Designing a nanobody against a DUF5085 family protein

Our target is a DUF5085 family protein from Bacillales, possibly a single domain of it. The structures and outcomes here come from a predictive model, so they are plausible estimates rather than measurements.

The target sequence: MVIEYETIMHKNVVWHTYEIHYSQFEMALEDFNEKLVKANLTIAGPLFYALYNIPFDERMLIDIFIPVEQSYVPKESDLFFQSYFYMDQMLMTRVRSNFETETEHAYDELFQFAVNHGYKINSPIFHILRGDDEGQWVEIKVKVFVDDSEELGL

The starting nanobody: QVQLQESGGGLVQAGGSLRLSCAASGRTFFILAMGWYRQAPGKERELVATIKYFGETNYADSVRGRFTIARDNAKNTVYLQMNSLNPEDTAVYYCNARVLLLDTGRLETYWGQGTQVTVSS

Structure prediction before any mutation:
């Protein structure tokens, strides 16, 4: 089920870029965690990642993000810092099982919804890791805009 | 605190099958990877099977083709289907999980208490 008008909004977000094969995803998360520990950062929100490409060759270009309480990062941290992360006008769907197959199904659902509503996708694909003691899921979000400028006229 | 609880162990005759389950519970977490290890009396704990976030599996050579690992993320549970069991499979089987703690952002490894599997000849 696709939900409209979703937002990602956080203060003090740190991030790092990875170009990896799917099988290296856990190693990228380990590396990111090590950078956070070395920088002595305190998290203030969920871990999320942005996928910039459709990985037909099984390679992913991603940024991994987490909001932190600190308003800066140490110079030596090997982390990028953004004081404000804000993205609105997003479509969202959830994946709860079989992440390897249902994630691609979710992308198709979002893309088809965008086509059916005359939207263009204008962001990478965001993945927010969620969980509780009952189970875990991923929120998948993309930003959209209306591609109907000629019909609006002048 | 994340807790892992194994079940499904027991006594089975050679050639038989058994299915182990491992359920995770506790504080708010996200499981990145899960696995099964075993330890026979007098031996070191050894890897049996792992399953990663995107579903990639890895098996010890001694169990390849006989054992299948699978996970159900909606229930925070991993399974090990063990077919064509032989007496050399007798061991205590432990599950583990590599977990992202959602309240701290830390990556941690947790182990279950183990479940006994005994294969009689």
């Amino acid at each position: 089920m696709v939900i409209e008008y979703e937002t990602i909004m956080h203060k003090n977000v740190v991030w790092h870029t990875y170009e990896i094969h799917y099988s290296q995803f856990e190693m990228a998360l380990e590396d990111f965690n090590e950078k956070l520990v070395k920088a002595n950062l305190t998290i203030a929100g969920p871990l999320f990642y942005a996928l910039y490409n459709i990985p037909f060759d099984e390679r992913m270009l991603i940024d991994i993000f987490i909001p932190v309480e600190q308003s800066y990062v140490p110079k030596e941290s090997d982390l990028f810092f953004q004081s404000y992360f804000y993205m609105d006008q997003m479509l969202m769907t959830r994946v709860r099982s079989n992440f390897e197959t249902e994630t691609e199904h979710a992308y198709d659902e979002l893309f088809q919804f965008a086509v059916n509503h005359g939207y263009k996708i204008n962001s990478p694909i965001f993945h927010i890791l969620r969980g509780d003691d009952e189970g875990q899921w991923v929120e998948i979000k993309v930003k959209v805009f209306v591609d109907d400028s000629e019909e609006l006229g002048l | 605190q994340v807790q892992l609880q194994e079940s499904g162990g027991g006594l089975v005759q050679a050639g038989g099958s058994l299915r182990l389950s491992c359920a995770a519970s506790g504080r708010t977490f996200f499981i990145l990877a899960m696995g099964w290890y075993r330890q026979a009396p007098g031996k070191e704990r050894e890897l049996v099977a792992t399953i990663k976030y995107f579903g990639e599996t890895n098996y010890a050579d001694s169990v390849r083709g006989r054992f299948t690992i699978a996970r159900d993320n909606a229930k925070n549970t991993v399974y090990l289907q063990m077919n064509s069991l032989n007496p050399e499979d007798t061991a205590v089987y432990y599950c583990n999980a590599r977990v992202l703690l959602l309240d701290t952002g830390r990556l941690e490894t947790y182990w279950g208490q183990g479940t006994q599997v005994t294969v009689s000849s």

The site combines a helical stretch, including the target's F25, E26, L29, E30 and N33, with strands bearing Y49, M60, L129, Q136 and V138. Nanobody residues are numbered sequentially, without an antibody scheme. Every replacement is in the binder and is made on the working design, the best so far.

Trial 1. We begin with F30S/K52N, and predicted binding is greatly reduced. In CDR1, the binder's F30 lies against the target's F99, L129, Q136 and V138, while its K52 in CDR2 touches target E26 and hydrogen-bonds to the backbone of target S23. The variant has no reliable pose, and either replacement could be responsible.

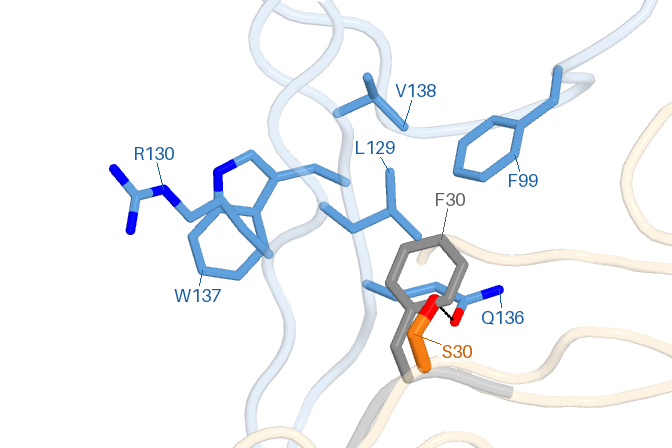
F30S near target F99, L129, Q136 and V138, with the old side chain gray, the new one orange and target residues blue. Only one of the repeated predictions is pictured each time, with dashes for its possible hydrogen bonds; the discussion ignores those that don't recur across predictions.

Trial 2. With A33G/F54L, the predicted effect is positive. Binder position 33 makes no steady contact either way, and leucine at 54 meets the same target residues as phenylalanine: Y22, F25 and M60. Nearby, the binder's Y53 gains a hydrogen bond to target Y49, and its K52 trades its earlier contacts for a salt bridge to target E26. The loops may be settling better, though neither replacement can be credited alone. This becomes the working design.

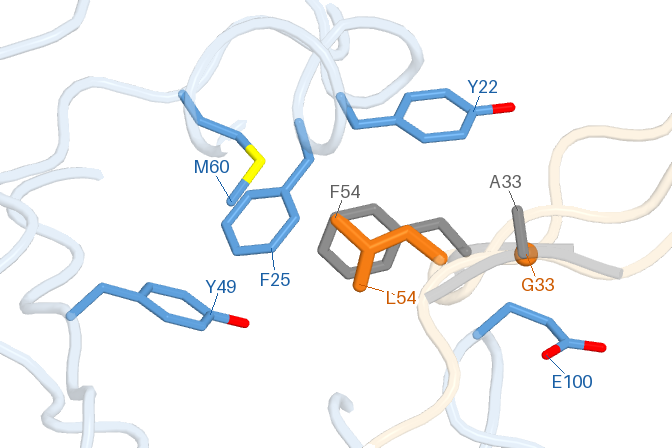
F54L and A33G, with target Y22, F25, Y49 and M60.

Trial 3. L107V reduces predicted binding. In CDR3, the leucine spans the target's L29, E30 and N33, whereas the shorter valine misses N33. The binder's K52 also loses its salt bridge. Leaving that part of the helix less covered may be the cost, and we keep leucine.

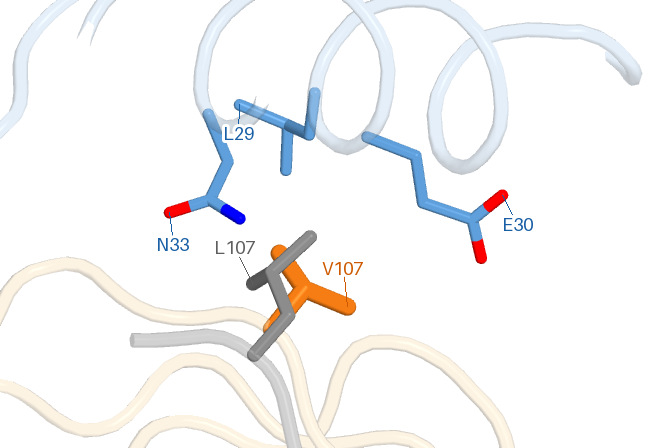
L107V beside target L29, E30 and N33.

Trial 4. Next is Y53S/L102E, whose predicted effect is strongly negative. The binder's Y53 rests against target F25, F99 and V138 and hydrogen-bonds to Y49, while the binder's L102 touches target R130 and G131. The variant cannot be placed with confidence. Serine would leave a largely hydrophobic patch unfilled, but we cannot separate that from the added charge at 102.

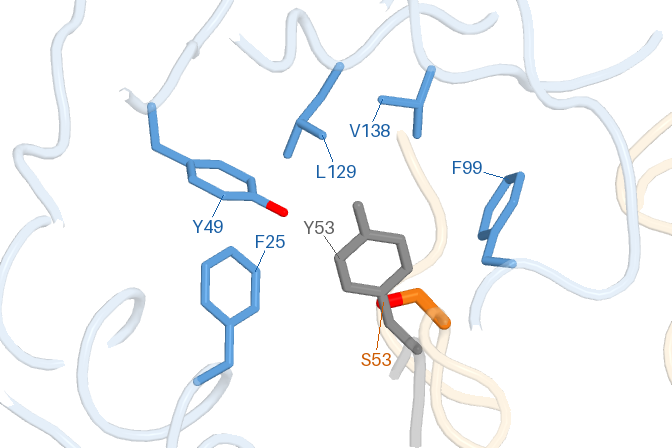
Y53S among target F25, Y49, F99, L129 and V138.

Trial 5. For G105L, predicted binding is improved. Glycine only grazes the target's N33 and I43, but leucine reaches from CDR3 to its F32, N33, I43, L47 and I66. Burying this mostly nonpolar patch is the likely benefit. It apparently outweighs losing the salt bridge from binder K52 and bringing binder E56 near the like-charged target E58. We carry G105L forward.

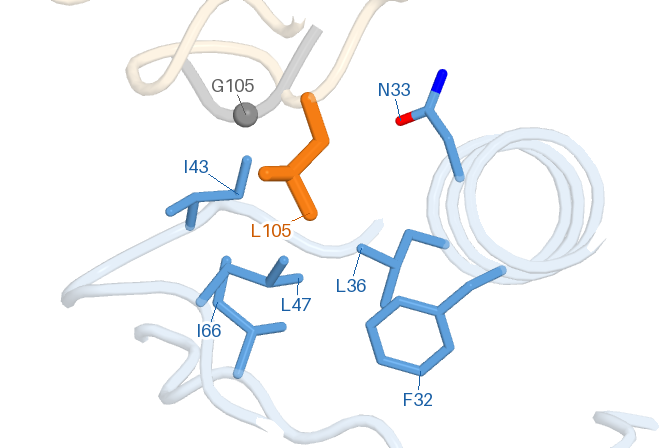
G105L with target F32, N33, L36, I43, L47 and I66.

Trial 6. F30K has a large negative predicted effect. The binder's phenylalanine covers target L129, Q136 and V138, and with lysine no dependable pose emerges. A flexible, charged side chain is presumably a poor substitute for a ring against leucine and valine.

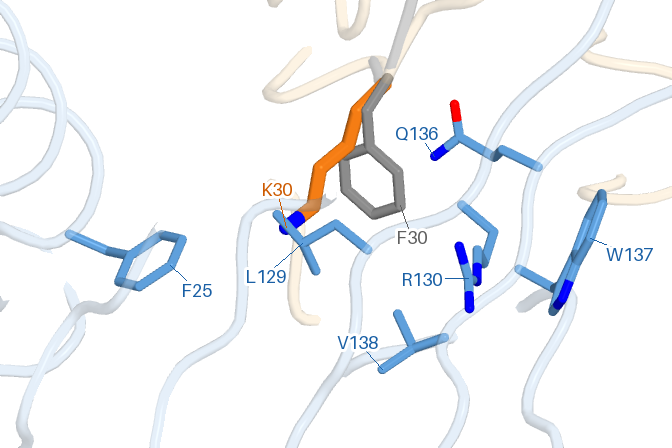
F30K laid onto the earlier design's pose, near target L129, Q136 and V138.

Trial 7. Under T28R/Y53L, predicted binding is sharply reduced. The binder's residue 28 only brushes the target, at G131 before and at G131 and D132 after. Its Y53, however, touches target F25, Y49, F99, L129 and V138, and leucine retains only F99, with no hydrogen bond. The neighbouring binder L54 also loses target F25 and M60. This points to the missing tyrosine, although the arginine may contribute.

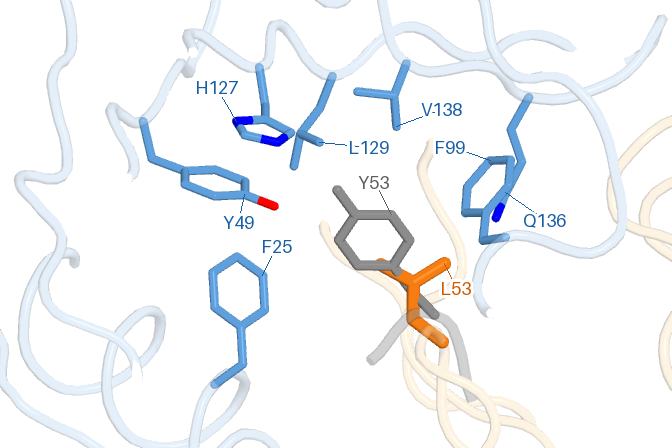
Y53L amid target F25, Y49, F99, L129 and V138.

Trial 8. We try Y53F/L105G, and the predicted effect is heavily negative. Phenylalanine at binder position 53 keeps target F25, F99 and V138, but loses L129 and Y49, having no hydroxyl for the hydrogen bond. Glycine at 105 gives up the packing gained in trial 5. Both losses plausibly count, so this does not tell us what the hydroxyl alone is worth.

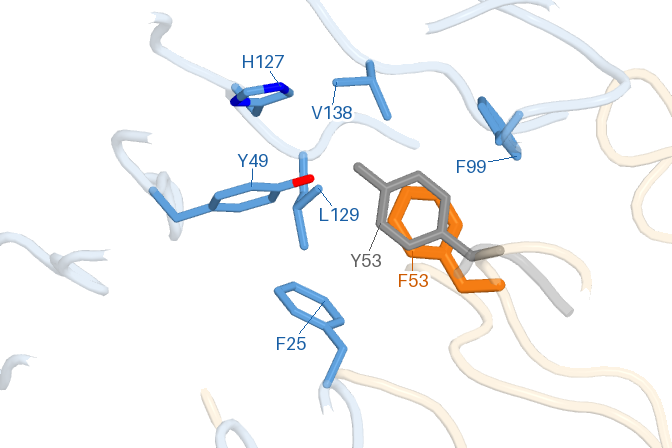
Y53F with target F25, Y49, F99, L129 and V138.

Trial 9. Predicted binding with D103W is reduced. Aspartate and tryptophan alike make only glancing contact with target I43, and the binder's F30 regains target F99. The contacts do not explain the decline.

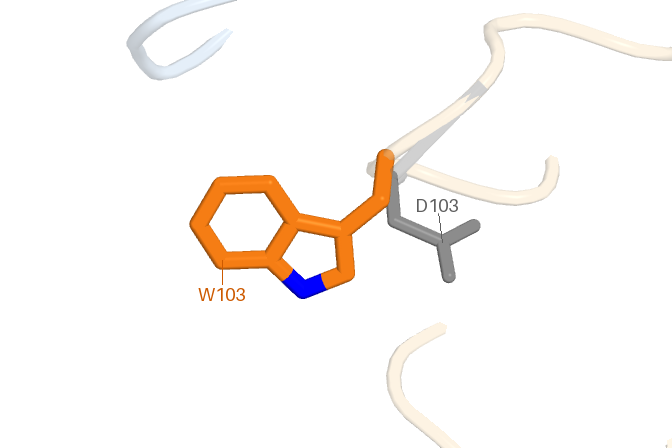
D103W, with no target residue near enough to be drawn.

Trial 10. The pair F30Y/G33P leaves predicted binding much reduced, and the model finds no convincing pose. Tyrosine adds a hydroxyl to the binder ring that covers target L129, Q136 and V138. Binder G33 has no lasting contact, but proline there would constrain the backbone. Either could unsettle CDR1.

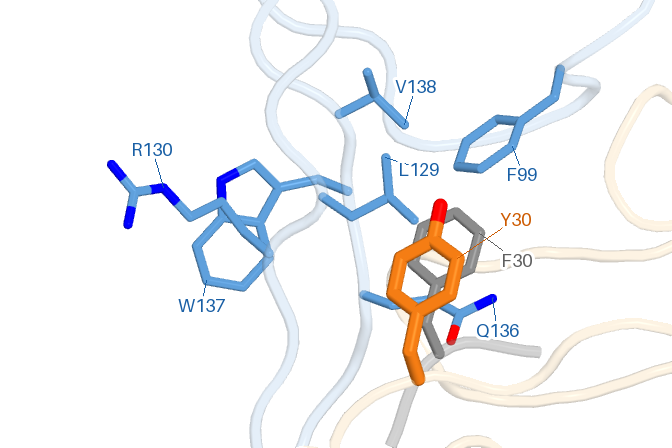
F30Y near target F99, L129, Q136 and V138.

Trial 11. For L32A, the predicted effect is strongly negative. The binder's L32 sits against F25, E26 and L29 on the target's helix, and the alanine variant has no trustworthy pose. A methyl group is probably too short to fill that space.

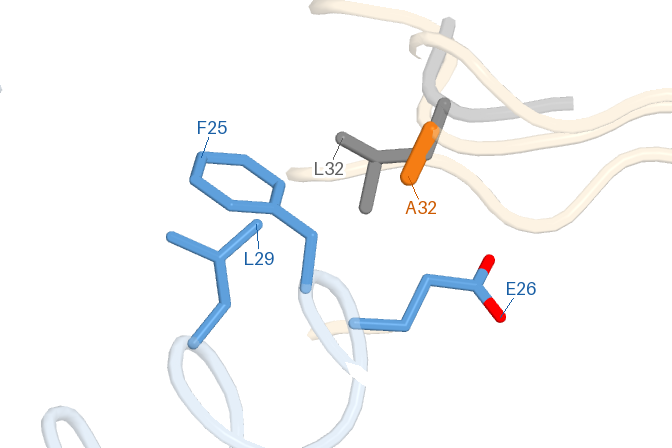
L32A facing target F25, E26 and L29.

Trial 12. F30Y/G55P greatly reduces predicted binding. The binder's tyrosine keeps target L129, Q136 and V138 and adds F99 and R130. Proline at 55 packs against target Y22, which glycine hardly reaches. These added contacts do not account for the outcome. A poorly accommodated hydroxyl or a strained CDR2 might, but tyrosine at 30 is never tested without a proline.

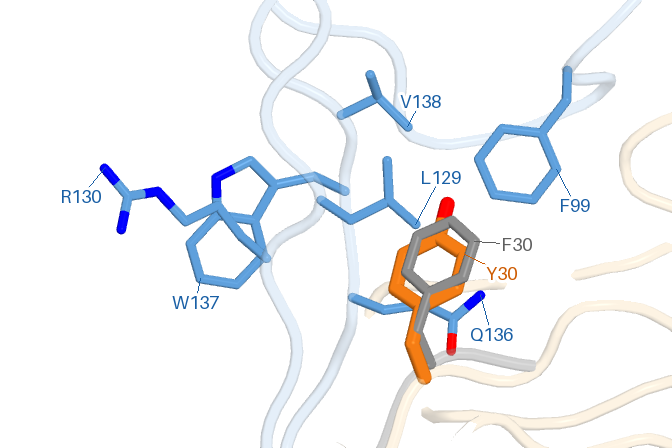
F30Y with target F99, L129, R130, Q136 and V138.

Trial 13. With L107F, predicted binding is reduced by a wide margin. The binder's leucine now touches target E26 and L29, whereas phenylalanine meets L29, E30 and N33. Meanwhile, the binder's L105 loses target F32 and N33 and picks up L36. The ring seems to nudge its neighbour out of a favorable position.

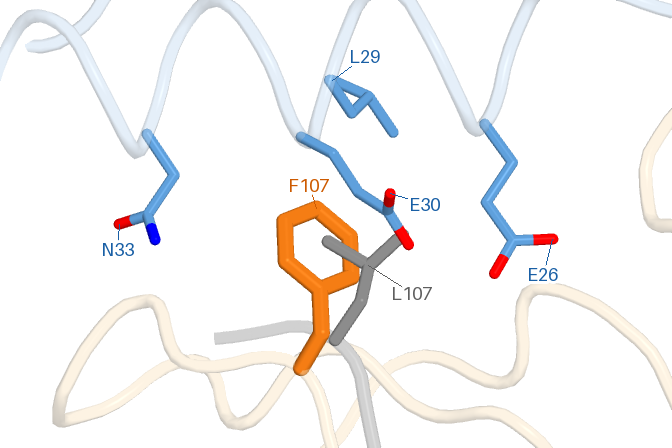
L107F along target E26, L29, E30 and N33.

Trial 14. After G55M/D103Y, predicted binding is essentially unchanged. Methionine at binder position 55 gains packing against target Y22 and S23, while tyrosine at 103 still only skims target I43. Binder Y53 loses its packing with target Y49, and binder L54 exchanges target F25 for Y22. Gains and losses may cancel, and the working design stays as it is.

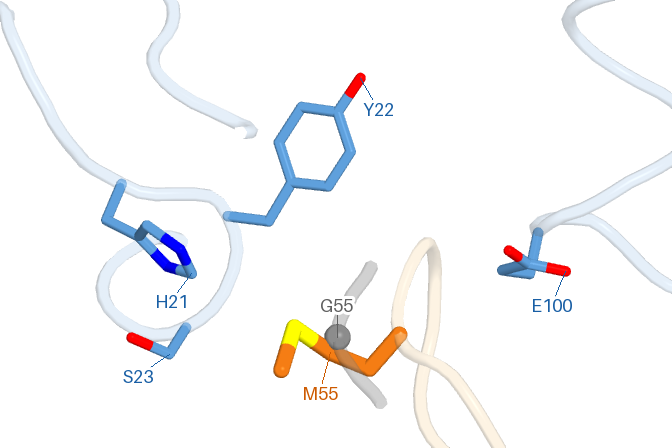
G55M beside target H21, Y22, S23 and E100.

Trial 15. T28S/L107V has a positive predicted effect. Serine at binder position 28, like threonine, scarcely touches target G131. At 107, leucine's contacts with target E26 and L29 give way to valine's with E30. These contacts offer no clear explanation. Valine may be tolerated now because binder L105 covers target N33, unlike in trial 3, but the serine could also be responsible. We keep both.

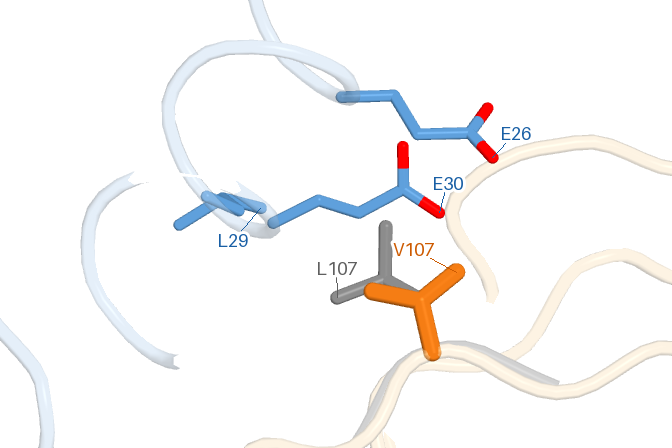
L107V near target E26, L29 and E30.

The best design overall therefore carries T28S/A33G/F54L/G105L/L107V. Its predicted binding is greatly improved over the start, with moderate confidence in the modelled interface.

The final sequence: QVQLQESGGGLVQAGGSLRLSCAASGRSFFILGMGWYRQAPGKERELVATIKYLGETNYADSVRGRFTIARDNAKNTVYLQMNSLNPEDTAVYYCNARVLLLDTLRVETYWGQGTQVTVSS

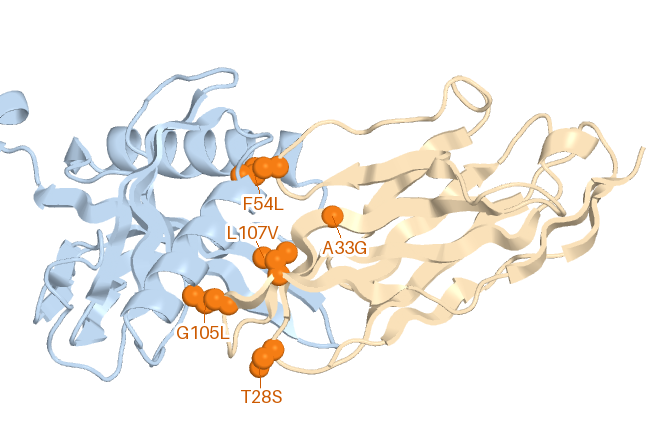
The final complex, with the target pale blue, the binder pale orange and side chains that differ from the start as orange spheres.

So what does this target want? The predictions favor well-fitted hydrophobic side chains, with the clearest evidence at three binder positions: phenylalanine at 30 over target L129 and V138, leucine at 32 against the helix, and leucine at 105 against target F32, I43, L47 and I66. They also favor tyrosine at 53, which spans target F25 and F99 and hydrogen-bonds to Y49, although it is only ever replaced alongside another residue. Leucine serves at 54, against target F25 and M60.

Polar contacts complete the model but go untested. The binder's R98 forms salt bridges with target E26 and E30, its I31 backbone hydrogen-bonds to target Q136, and its N76 to the backbone of target D132.

The predictions argue against charge at binder position 30, shortening 32, tryptophan at 103 and phenylalanine at 107, where the choice between leucine and valine depends on the rest of the design. More tentatively, they discourage serine or tyrosine at 30 and proline at 33 or 55.